# Side-chain swaps in a minibinder against a YokE-like PH domain protein

The target was a YokE-like PH domain-containing protein from *Bacillus*.

Target sequence: MKNIKTAMTLVQSHLNENEIIENSLYGMFQYQVFGMGSQRKGILVATNERMCFYTKYLGSETFKVFNYAKINSIDVEKGLLTGKKIIFFHDGEREVMNLIEEGDLERFAVFVKEKIMILK

Starting minibinder: QDDFEELIDDLPDKIKWLIAWYVDNIGEGVDPEEVRSEALRYMIVFYLEFEAALAIIEERQQQQ

Structure prediction before any mutation:
């Protein structure tokens, strides 16, 4: 999966029938594997229902769901070399996307903060 | 061949990530030996991912 256009098309097939993508980011998402982070390029979407991360590598698909009700916080930070990154806490776990190639991090974070505030 | 392109694109991105990670994690109050040990662990994971990807690609080529 090499670009946001392809990623956008593919992620839509994993969404609910009436689910609408309101914001998206394309970059490197970090997972925890064996106590260490794992990194994959993919699309992070904020929909009217939830946040989701989608990637596909060598035919293997990953689709992770982050329900707004379990997102504790979300912020934009600046790294020394990577430019801006987005950091959120979901169900007590820290999640990071950096090396952002496409999308508006500030708009994405504001949208998600508004979703979180409505649910609290 | 498309599979090799995915491997080629994925590995440089992971190396860029690791270099950025290293720069962000060295500094005041940090033991440089610990940062180097952690970077080595990431490189080992990257190597294992590379081996797994090669196995997938080789299996697919045998089916052609």
């Amino acid at each position: 999966m090499k670009n946001i256009k392809t990623a956008m098309t593919l992620v839509q097939s994993h969404l609910n029938e009436n689910e609408i993508i309101e914001n998206s980011l394309y970059g490197m998402f970090q997972y925890q594997v064996f106590g260490m982070g794992s990194q994959r390029k993919g699309i992070l979407v904020a929909t009217n229902e939830r946040m989701c991360f989608y990637t596909k590598y060598l035919g293997s698909e990953t689709f992770k769901v982050f329900n707004y009700a379990k997102i504790n916080s979300i912020d934009v930070e600046k790294g020394l070399l990577t430019g801006k990154k987005i950091i959120f806490f979901h169900d007590g776990e820290r999640e990071v996307m950096n090396l952002i190639e496409e999308g508006d991090l500030e708009r994405f974070a504001v949208f998600v903060k508004e979703k979180i505030m409505i649910l609290k | 061949q498309d599979d090799f392109e995915e491997l080629i694109d994925d590995l440089p991105d992971k190396i860029k990530w690791l270099i950025a990670w290293y720069v962000d994690n060295i500094g005041e109050g940090v033991d440089p030996e610990e940062v180097r040990s952690e970077a080595l662990r990431y490189m080992i994971v990257f190597y294992l991912e590379f081996e797994a990807a090669l196995a997938i690609i080789e299996e697919r080529q045998q089916q052609q």

All structures and binding outcomes were predicted by computer rather than measured.

## Step 1: Glutamate in place of Asp24, aspartate in place of Phe46

The binder's Asp24, on helix 1, grazed target Gly79, Leu80 and Lys85, while its Phe46, on helix 2, rested against target Gln39. Predicted affinity was far lower, and the starting design remained the parent sequence. No reliable binding pose emerged; trading an aromatic ring for a charge may have been costly, but neither swap was tested alone.

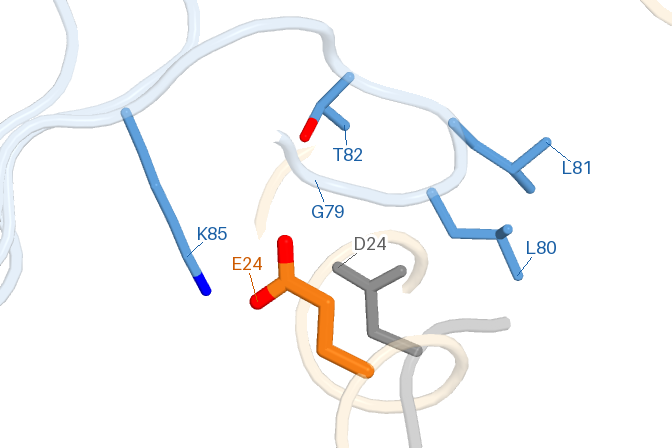
Glutamate (orange) in place of Asp24 (gray), with target residues 79–82 and Lys85 (blue). In every panel, a dashed line is a polar contact in that particular model; some don't hold up in repeat predictions, and the text doesn't count them.

## Step 2: Threonine in place of Lys16, leucine in place of Ala20

On binder helix 1, Lys16 brushed target Leu99 and Ala20 sat against target Thr82. Predicted binding was essentially unchanged, so the parent sequence stayed. Thr16 made no lasting contact, whereas Leu20 reached target Leu81 and Leu99. Binder Glu49 gained contacts with target Tyr31, Val33 and Arg40, but binder Phe46 left target Gln39, so gains and losses may have cancelled.

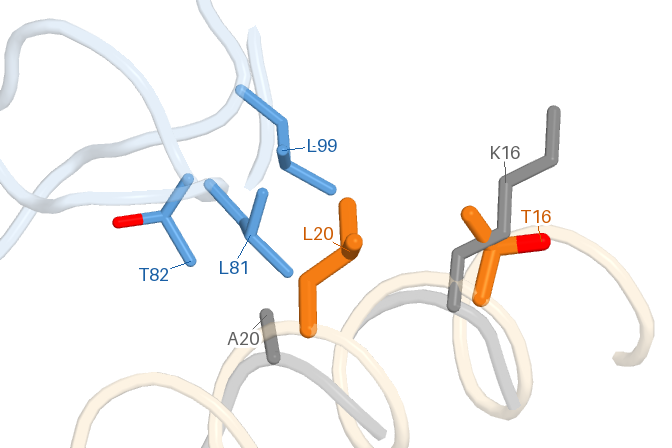
Leucine in place of Ala20 and threonine in place of Lys16, with target Leu81, Thr82 and Leu99.

## Step 3: Leucine in place of Asp3, threonine in place of Trp17

In helix 1, Asp3 touched target Leu58, and Trp17 covered target Met28, Gln30 and Gln39. The variant ranked far worse and was dropped. It could not be placed confidently, perhaps because threonine was too small to replace the indole ring.

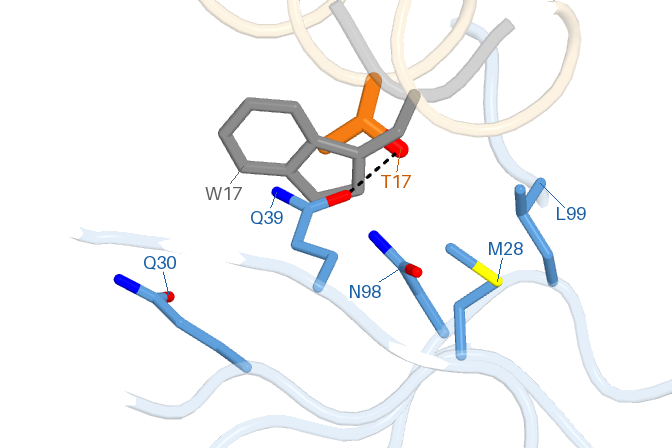
Threonine in place of Trp17, with target Met28, Gln30 and Gln39.

## Step 4: Tyrosine in place of Glu5

Near the binder's N-terminus, Glu5 formed a salt bridge with target Lys2. This swap sharply reduced predicted binding and was discarded. The pose became uncertain, possibly because a neutral ring could not preserve the charge pairing.

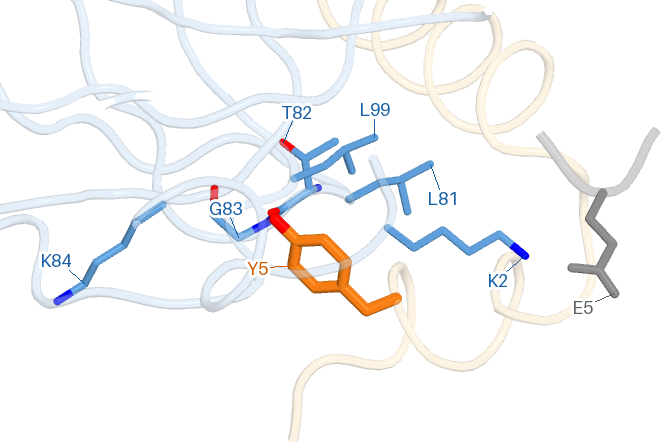
Tyrosine in place of Glu5, overlaid on the parent's pose, with target residues including Lys2, Leu81 and Leu99.

## Step 5: Asparagine in place of Lys14

Binder Lys14 hydrogen-bonded to the backbone of target Gln39, close to the like charge of target Arg40. With asparagine, predicted affinity fell steeply, so lysine stayed. No dependable pose remained, suggesting that lysine's reach mattered more than any relief from repulsion.

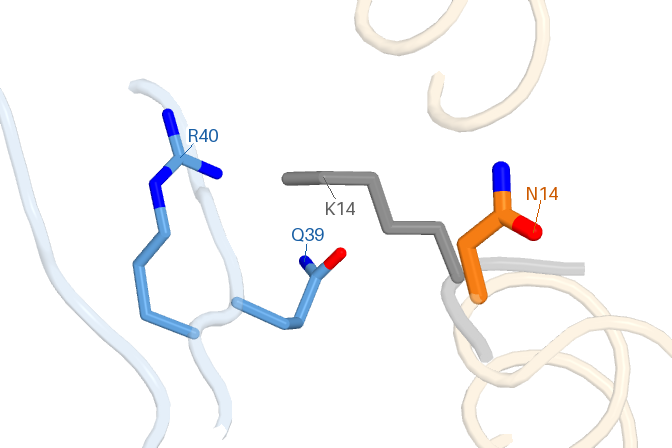
Asparagine in place of Lys14, with target Gln39 and Arg40.

## Step 6: Tryptophan in place of Val23

Late in helix 1, Val23 nestled against Leu80 and Leu81 of a target loop. The design ranked far worse, and valine was retained. The complex was left unresolved; although hydrophobic, tryptophan was probably too bulky here.

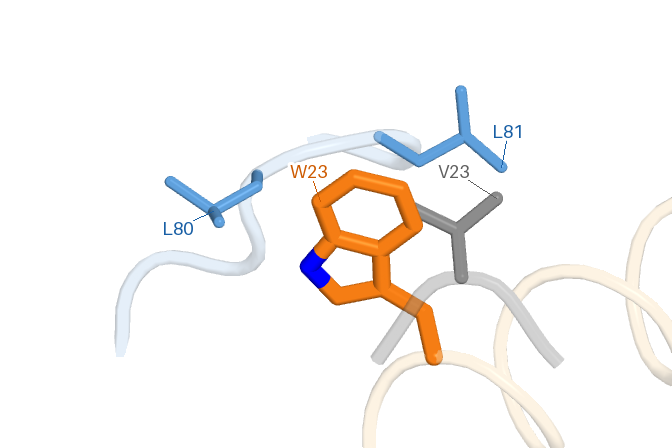
Tryptophan in place of Val23, with target Leu80 and Leu81.

## Step 7: Leucine in place of Trp17

The binder's Trp17 lay across target Met28, Gln30 and Gln39. Predicted binding was greatly reduced, and the parent sequence stood. This lone swap left no convincing pose, implying that hydrophobicity without the broad ring was insufficient.

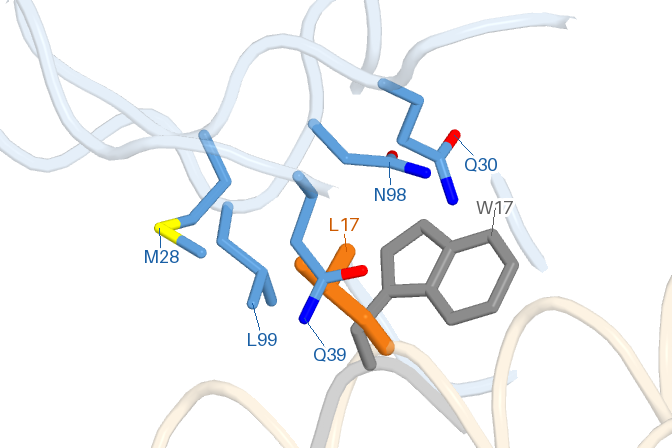
Leucine in place of Trp17, with target Met28, Gln30 and Gln39.

## Step 8: Threonine in place of Arg60

From the end of helix 2, Arg60 hydrogen-bonded to the backbone of target Leu58. Threonine gave much lower predicted affinity and was not kept. The binder had no clear placement, plausibly because the short side chain could not span that gap.

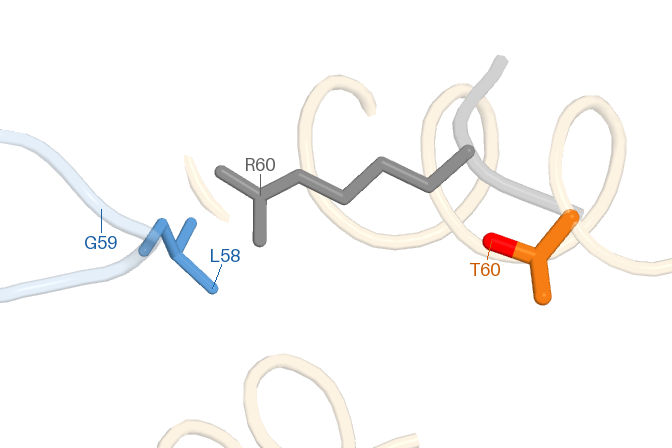
Threonine in place of Arg60, with target Leu58 and Gly59.

## Step 9: Methionine in place of Ile19, aspartate in place of Glu49

Ile19, on helix 1, scarcely met target Leu81; Glu49, on helix 2, hydrogen-bonded to target Ser38. The pair ranked far worse and was set aside. Without a trustworthy pose the cause was unclear, though aspartate may have fallen short of the serine.

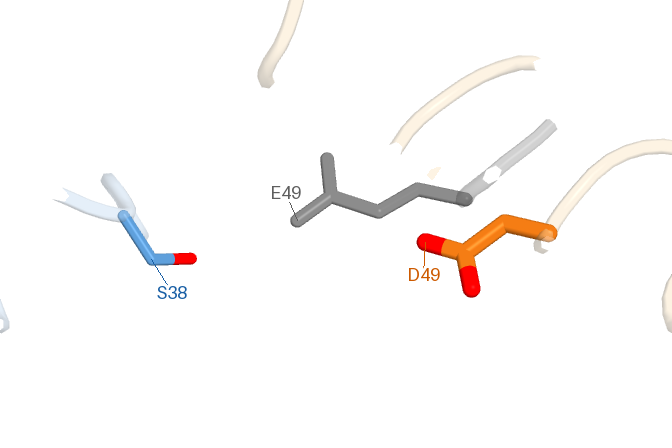
Aspartate in place of Glu49, overlaid on the parent's pose, with target Ser38.

## Step 10: Threonine in place of Tyr42, valine in place of Arg60

Along helix 2, Tyr42 leaned on target Met36 and Gly37, and Arg60 bonded to the backbone of target Leu58. A large drop in predicted affinity left the parent sequence standing. No settled pose emerged, and step 8 suggested that losing arginine could have sufficed.

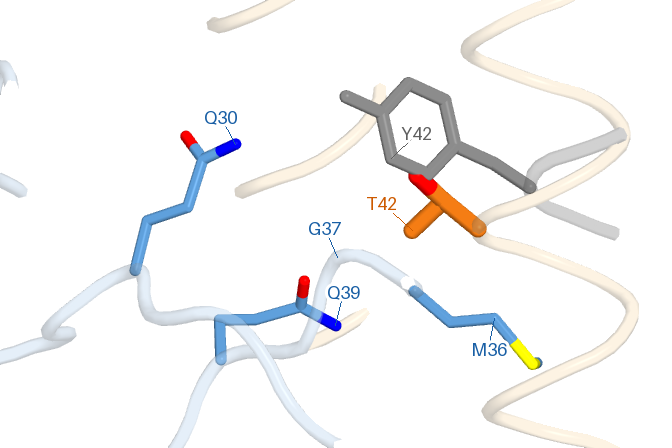
Threonine in place of Tyr42, with target Met36 and Gly37.

## Step 11: Methionine in place of Phe4, valine in place of Leu7

Early in helix 1, Phe4 had no persistent target contact and Leu7 skimmed target Tyr57. Predicted binding improved, and this variant became the parent sequence.

Met4 likewise lacked a steady partner, but Val7 packed against target Leu58. Binder Trp17 gained hydrogen bonds to target Gln39 and Asn98, and binder Asp24 gained one to target Thr82. Binder Glu6 and Val23 lost their packing against target Leu58 and Leu80, respectively. The smaller valine may have let the helix settle differently, although methionine could also have contributed.

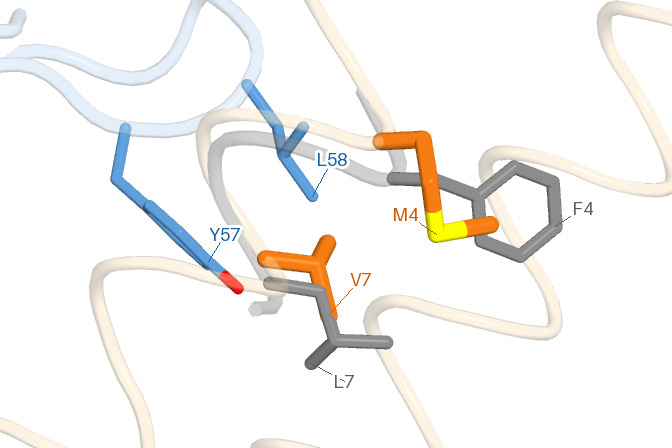
Valine in place of Leu7 and methionine in place of Phe4, with target Tyr57 and Leu58.

## Step 12: Leucine in place of both Asp3 and Val7

Both binder residues touched target Leu58. The variant ranked far worse than the new parent sequence and was dropped. Its pose was indeterminate. Because the starting design had accommodated Leu7, suspicion fell on Leu3, also present in step 3 but never tested alone.

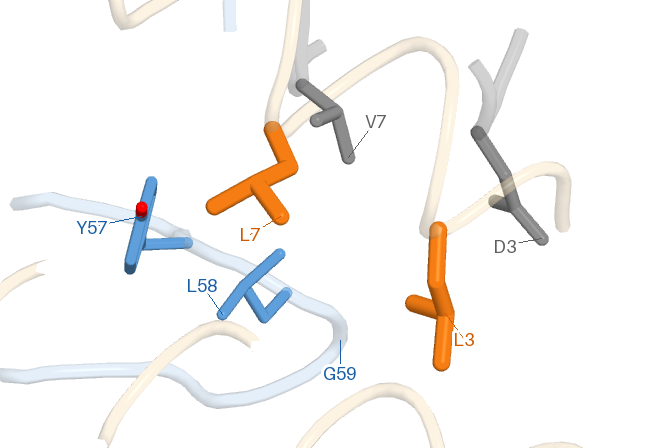
Leucine in place of Val7 and Asp3, with target Tyr57, Leu58 and Gly59.

## Step 13: Leucine in place of Trp17, isoleucine in place of Glu49

Binder Trp17 contacted target Met28, Gln39 and Asn98. Binder Glu49 now hydrogen-bonded to target Tyr31 and Ser38, lay against Val33 and paired with Arg40. Predicted affinity was far lower, and neither swap survived. No credible pose was found, consistent with step 7 and with neither new side chain being able to hydrogen-bond.

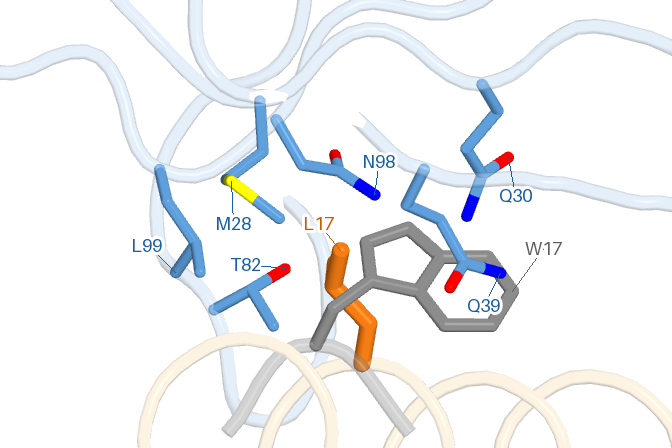
Leucine in place of Trp17, with target Met28, Gln39 and Asn98.

## Step 14: Asparagine in place of Asp10, phenylalanine in place of Leu48

Asp10, on helix 1, formed a salt bridge with target Arg40 and touched target Tyr57; Leu48, on helix 2, met target Phe34. These swaps strongly reduced predicted binding and were discarded. The pose was unreliable, and either lost charge or added bulk could have been responsible.

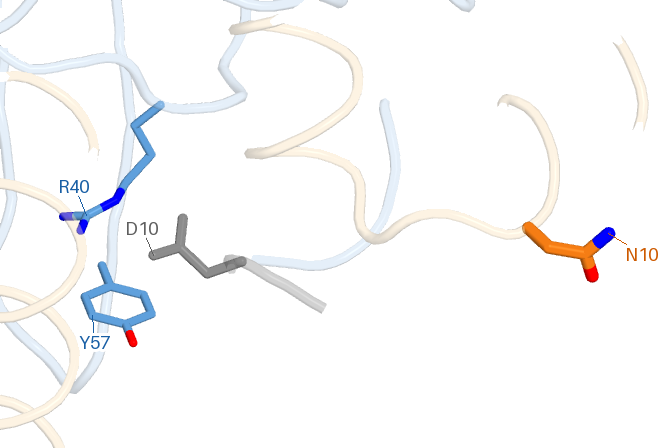
Asparagine in place of Asp10, overlaid on the parent's pose, with target Arg40 and Tyr57.

## Step 15: Histidine in place of Asp10, threonine in place of Val45

Binder Asp10 engaged target Arg40 and Tyr57, while Val45, on helix 2, adjoined target Met36. The result ranked far worse, so the parent sequence remained.

His10 and Thr45 preserved the packing, but the salt bridge vanished, as did the hydrogen bonds gained in step 11. New packing by binder Glu6, Lys14 and Trp17 apparently did not compensate. Together with step 14, this suggested a need for negative charge at position 10, though neither step isolated it.

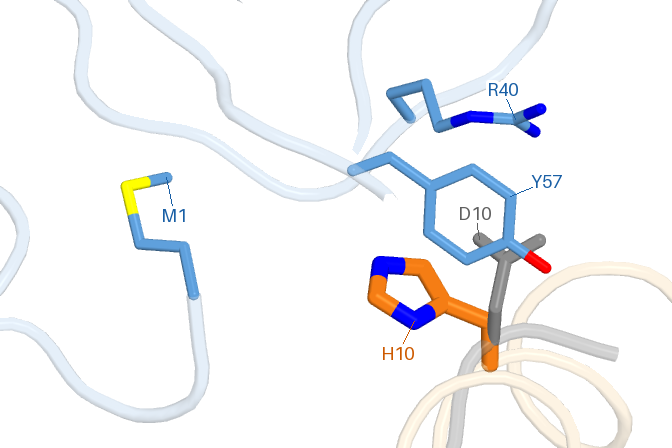
Histidine in place of Asp10, with target Met1, Arg40 and Tyr57.

## Step 16: Methionine in place of Glu6, isoleucine in place of Arg60

Binder Glu6 hydrogen-bonded to the target backbone at Met1 and Leu58 and touched target Tyr57; binder Arg60 also bonded to Leu58. Predicted affinity dropped markedly, and both swaps were abandoned.

Met6 kept only the tyrosine contact, and Ile60 had no stable partner. Binder Lys14 and Trp17 also lost their hydrogen bonds. Nonpolar side chains probably could not secure this exposed target backbone.

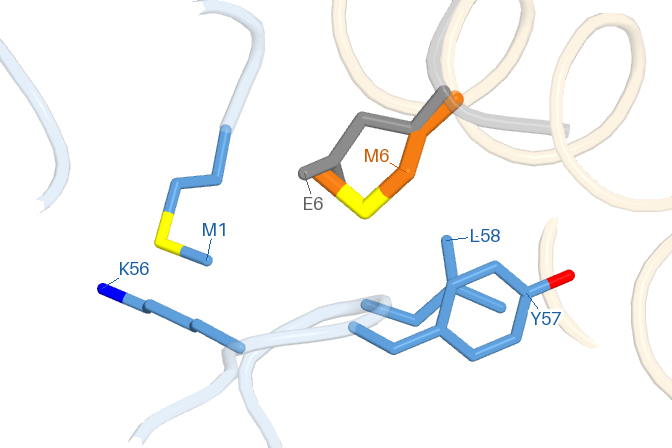
Methionine in place of Glu6, with target Met1, Tyr57 and Leu58.

## Step 17: Glycine in place of Ala53

On helix 2, Ala53 rested against target Tyr57. The variant ranked better and took over as the parent sequence.

Gly53 only grazed target Tyr57 and Leu58, but binder Ile56 now reached Leu58, and binder Val23 regained target Leu80. The hydrogen bonds from binder Trp17 to target Asn98 and from binder Asp24 to target Thr82 disappeared. Although glycine generally destabilizes helices, removing the methyl group may have allowed closer packing nearby.

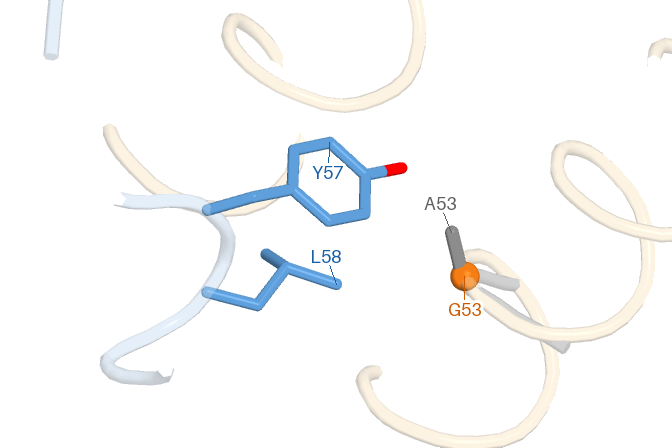
Glycine in place of Ala53, with target Tyr57 and Leu58.

## Step 18: Tyrosine in place of Trp17, methionine in place of Glu49

Binder Trp17 contacted target Met28 and Gln39, and binder Glu49 engaged target Tyr31, Val33, Ser38 and Arg40. Predicted binding was much reduced, so both were retained. No firm pose emerged; the smaller ring, the missing carboxylate or both may have been to blame.

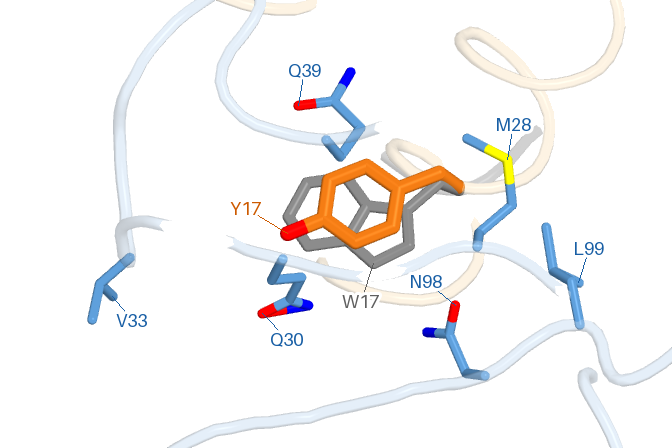
Tyrosine in place of Trp17, with target Met28, Gln30 and Gln39.

## Step 19: Leucine in place of Asp9, glutamate in place of Ala20

On helix 1, Asp9 no longer had a steady target partner, while Ala20 abutted target Thr82. This pair ranked far worse and was dropped. The pose was undefined. Since step 2 had tolerated leucine at position 20, charge seemed a likelier problem there than size, though Leu9 could have contributed.

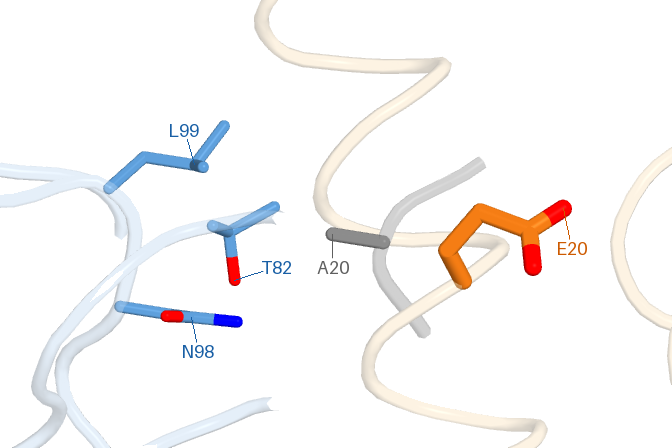
Glutamate in place of Ala20, overlaid on the parent's pose, with target Thr82, Asn98 and Leu99.

## The final design and the target's preferences

The best design came from step 17 and carried methionine in place of Phe4, valine in place of Leu7 and glycine in place of Ala53. It ranked far better than the start, with a confidently predicted interface.

Final sequence: QDDMEEVIDDLPDKIKWLIAWYVDNIGEGVDPEEVRSEALRYMIVFYLEFEAGLAIIEERQQQQ

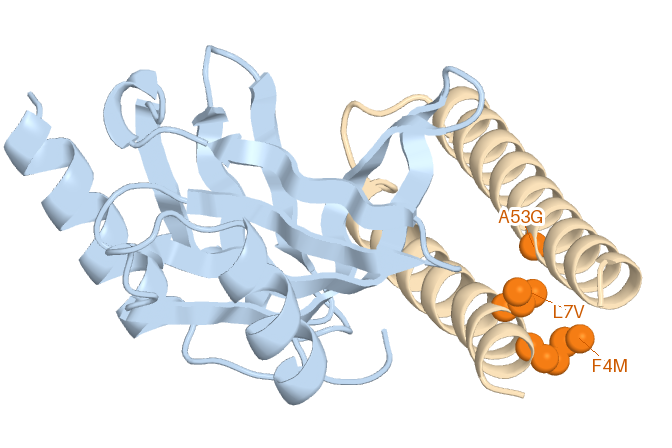
The final complex, with the target pale blue, the binder pale orange and the changed side chains as orange spheres.

On binder helix 1, the predictions favored tryptophan at 17 against target Met28 and Gln39, a long hydrogen-bond donor at 14 for the Gln39 backbone, and a compact hydrophobic residue at 23 beside target Leu80 and Leu81. Acidic residues at binder positions 10 and 49 appeared to suit target Arg40, although that evidence came from paired swaps.

Around target Tyr57 and Leu58, the predictions favored backbone hydrogen bonds from binder Glu6 and Arg60, with small residues nearby: Gly53, and Val7 in company with Met4. They argued against shortening the long polar side chains, adding great bulk at 23 or removing the acids near the interface, including binder Glu5, even though its salt bridge was absent from the final model.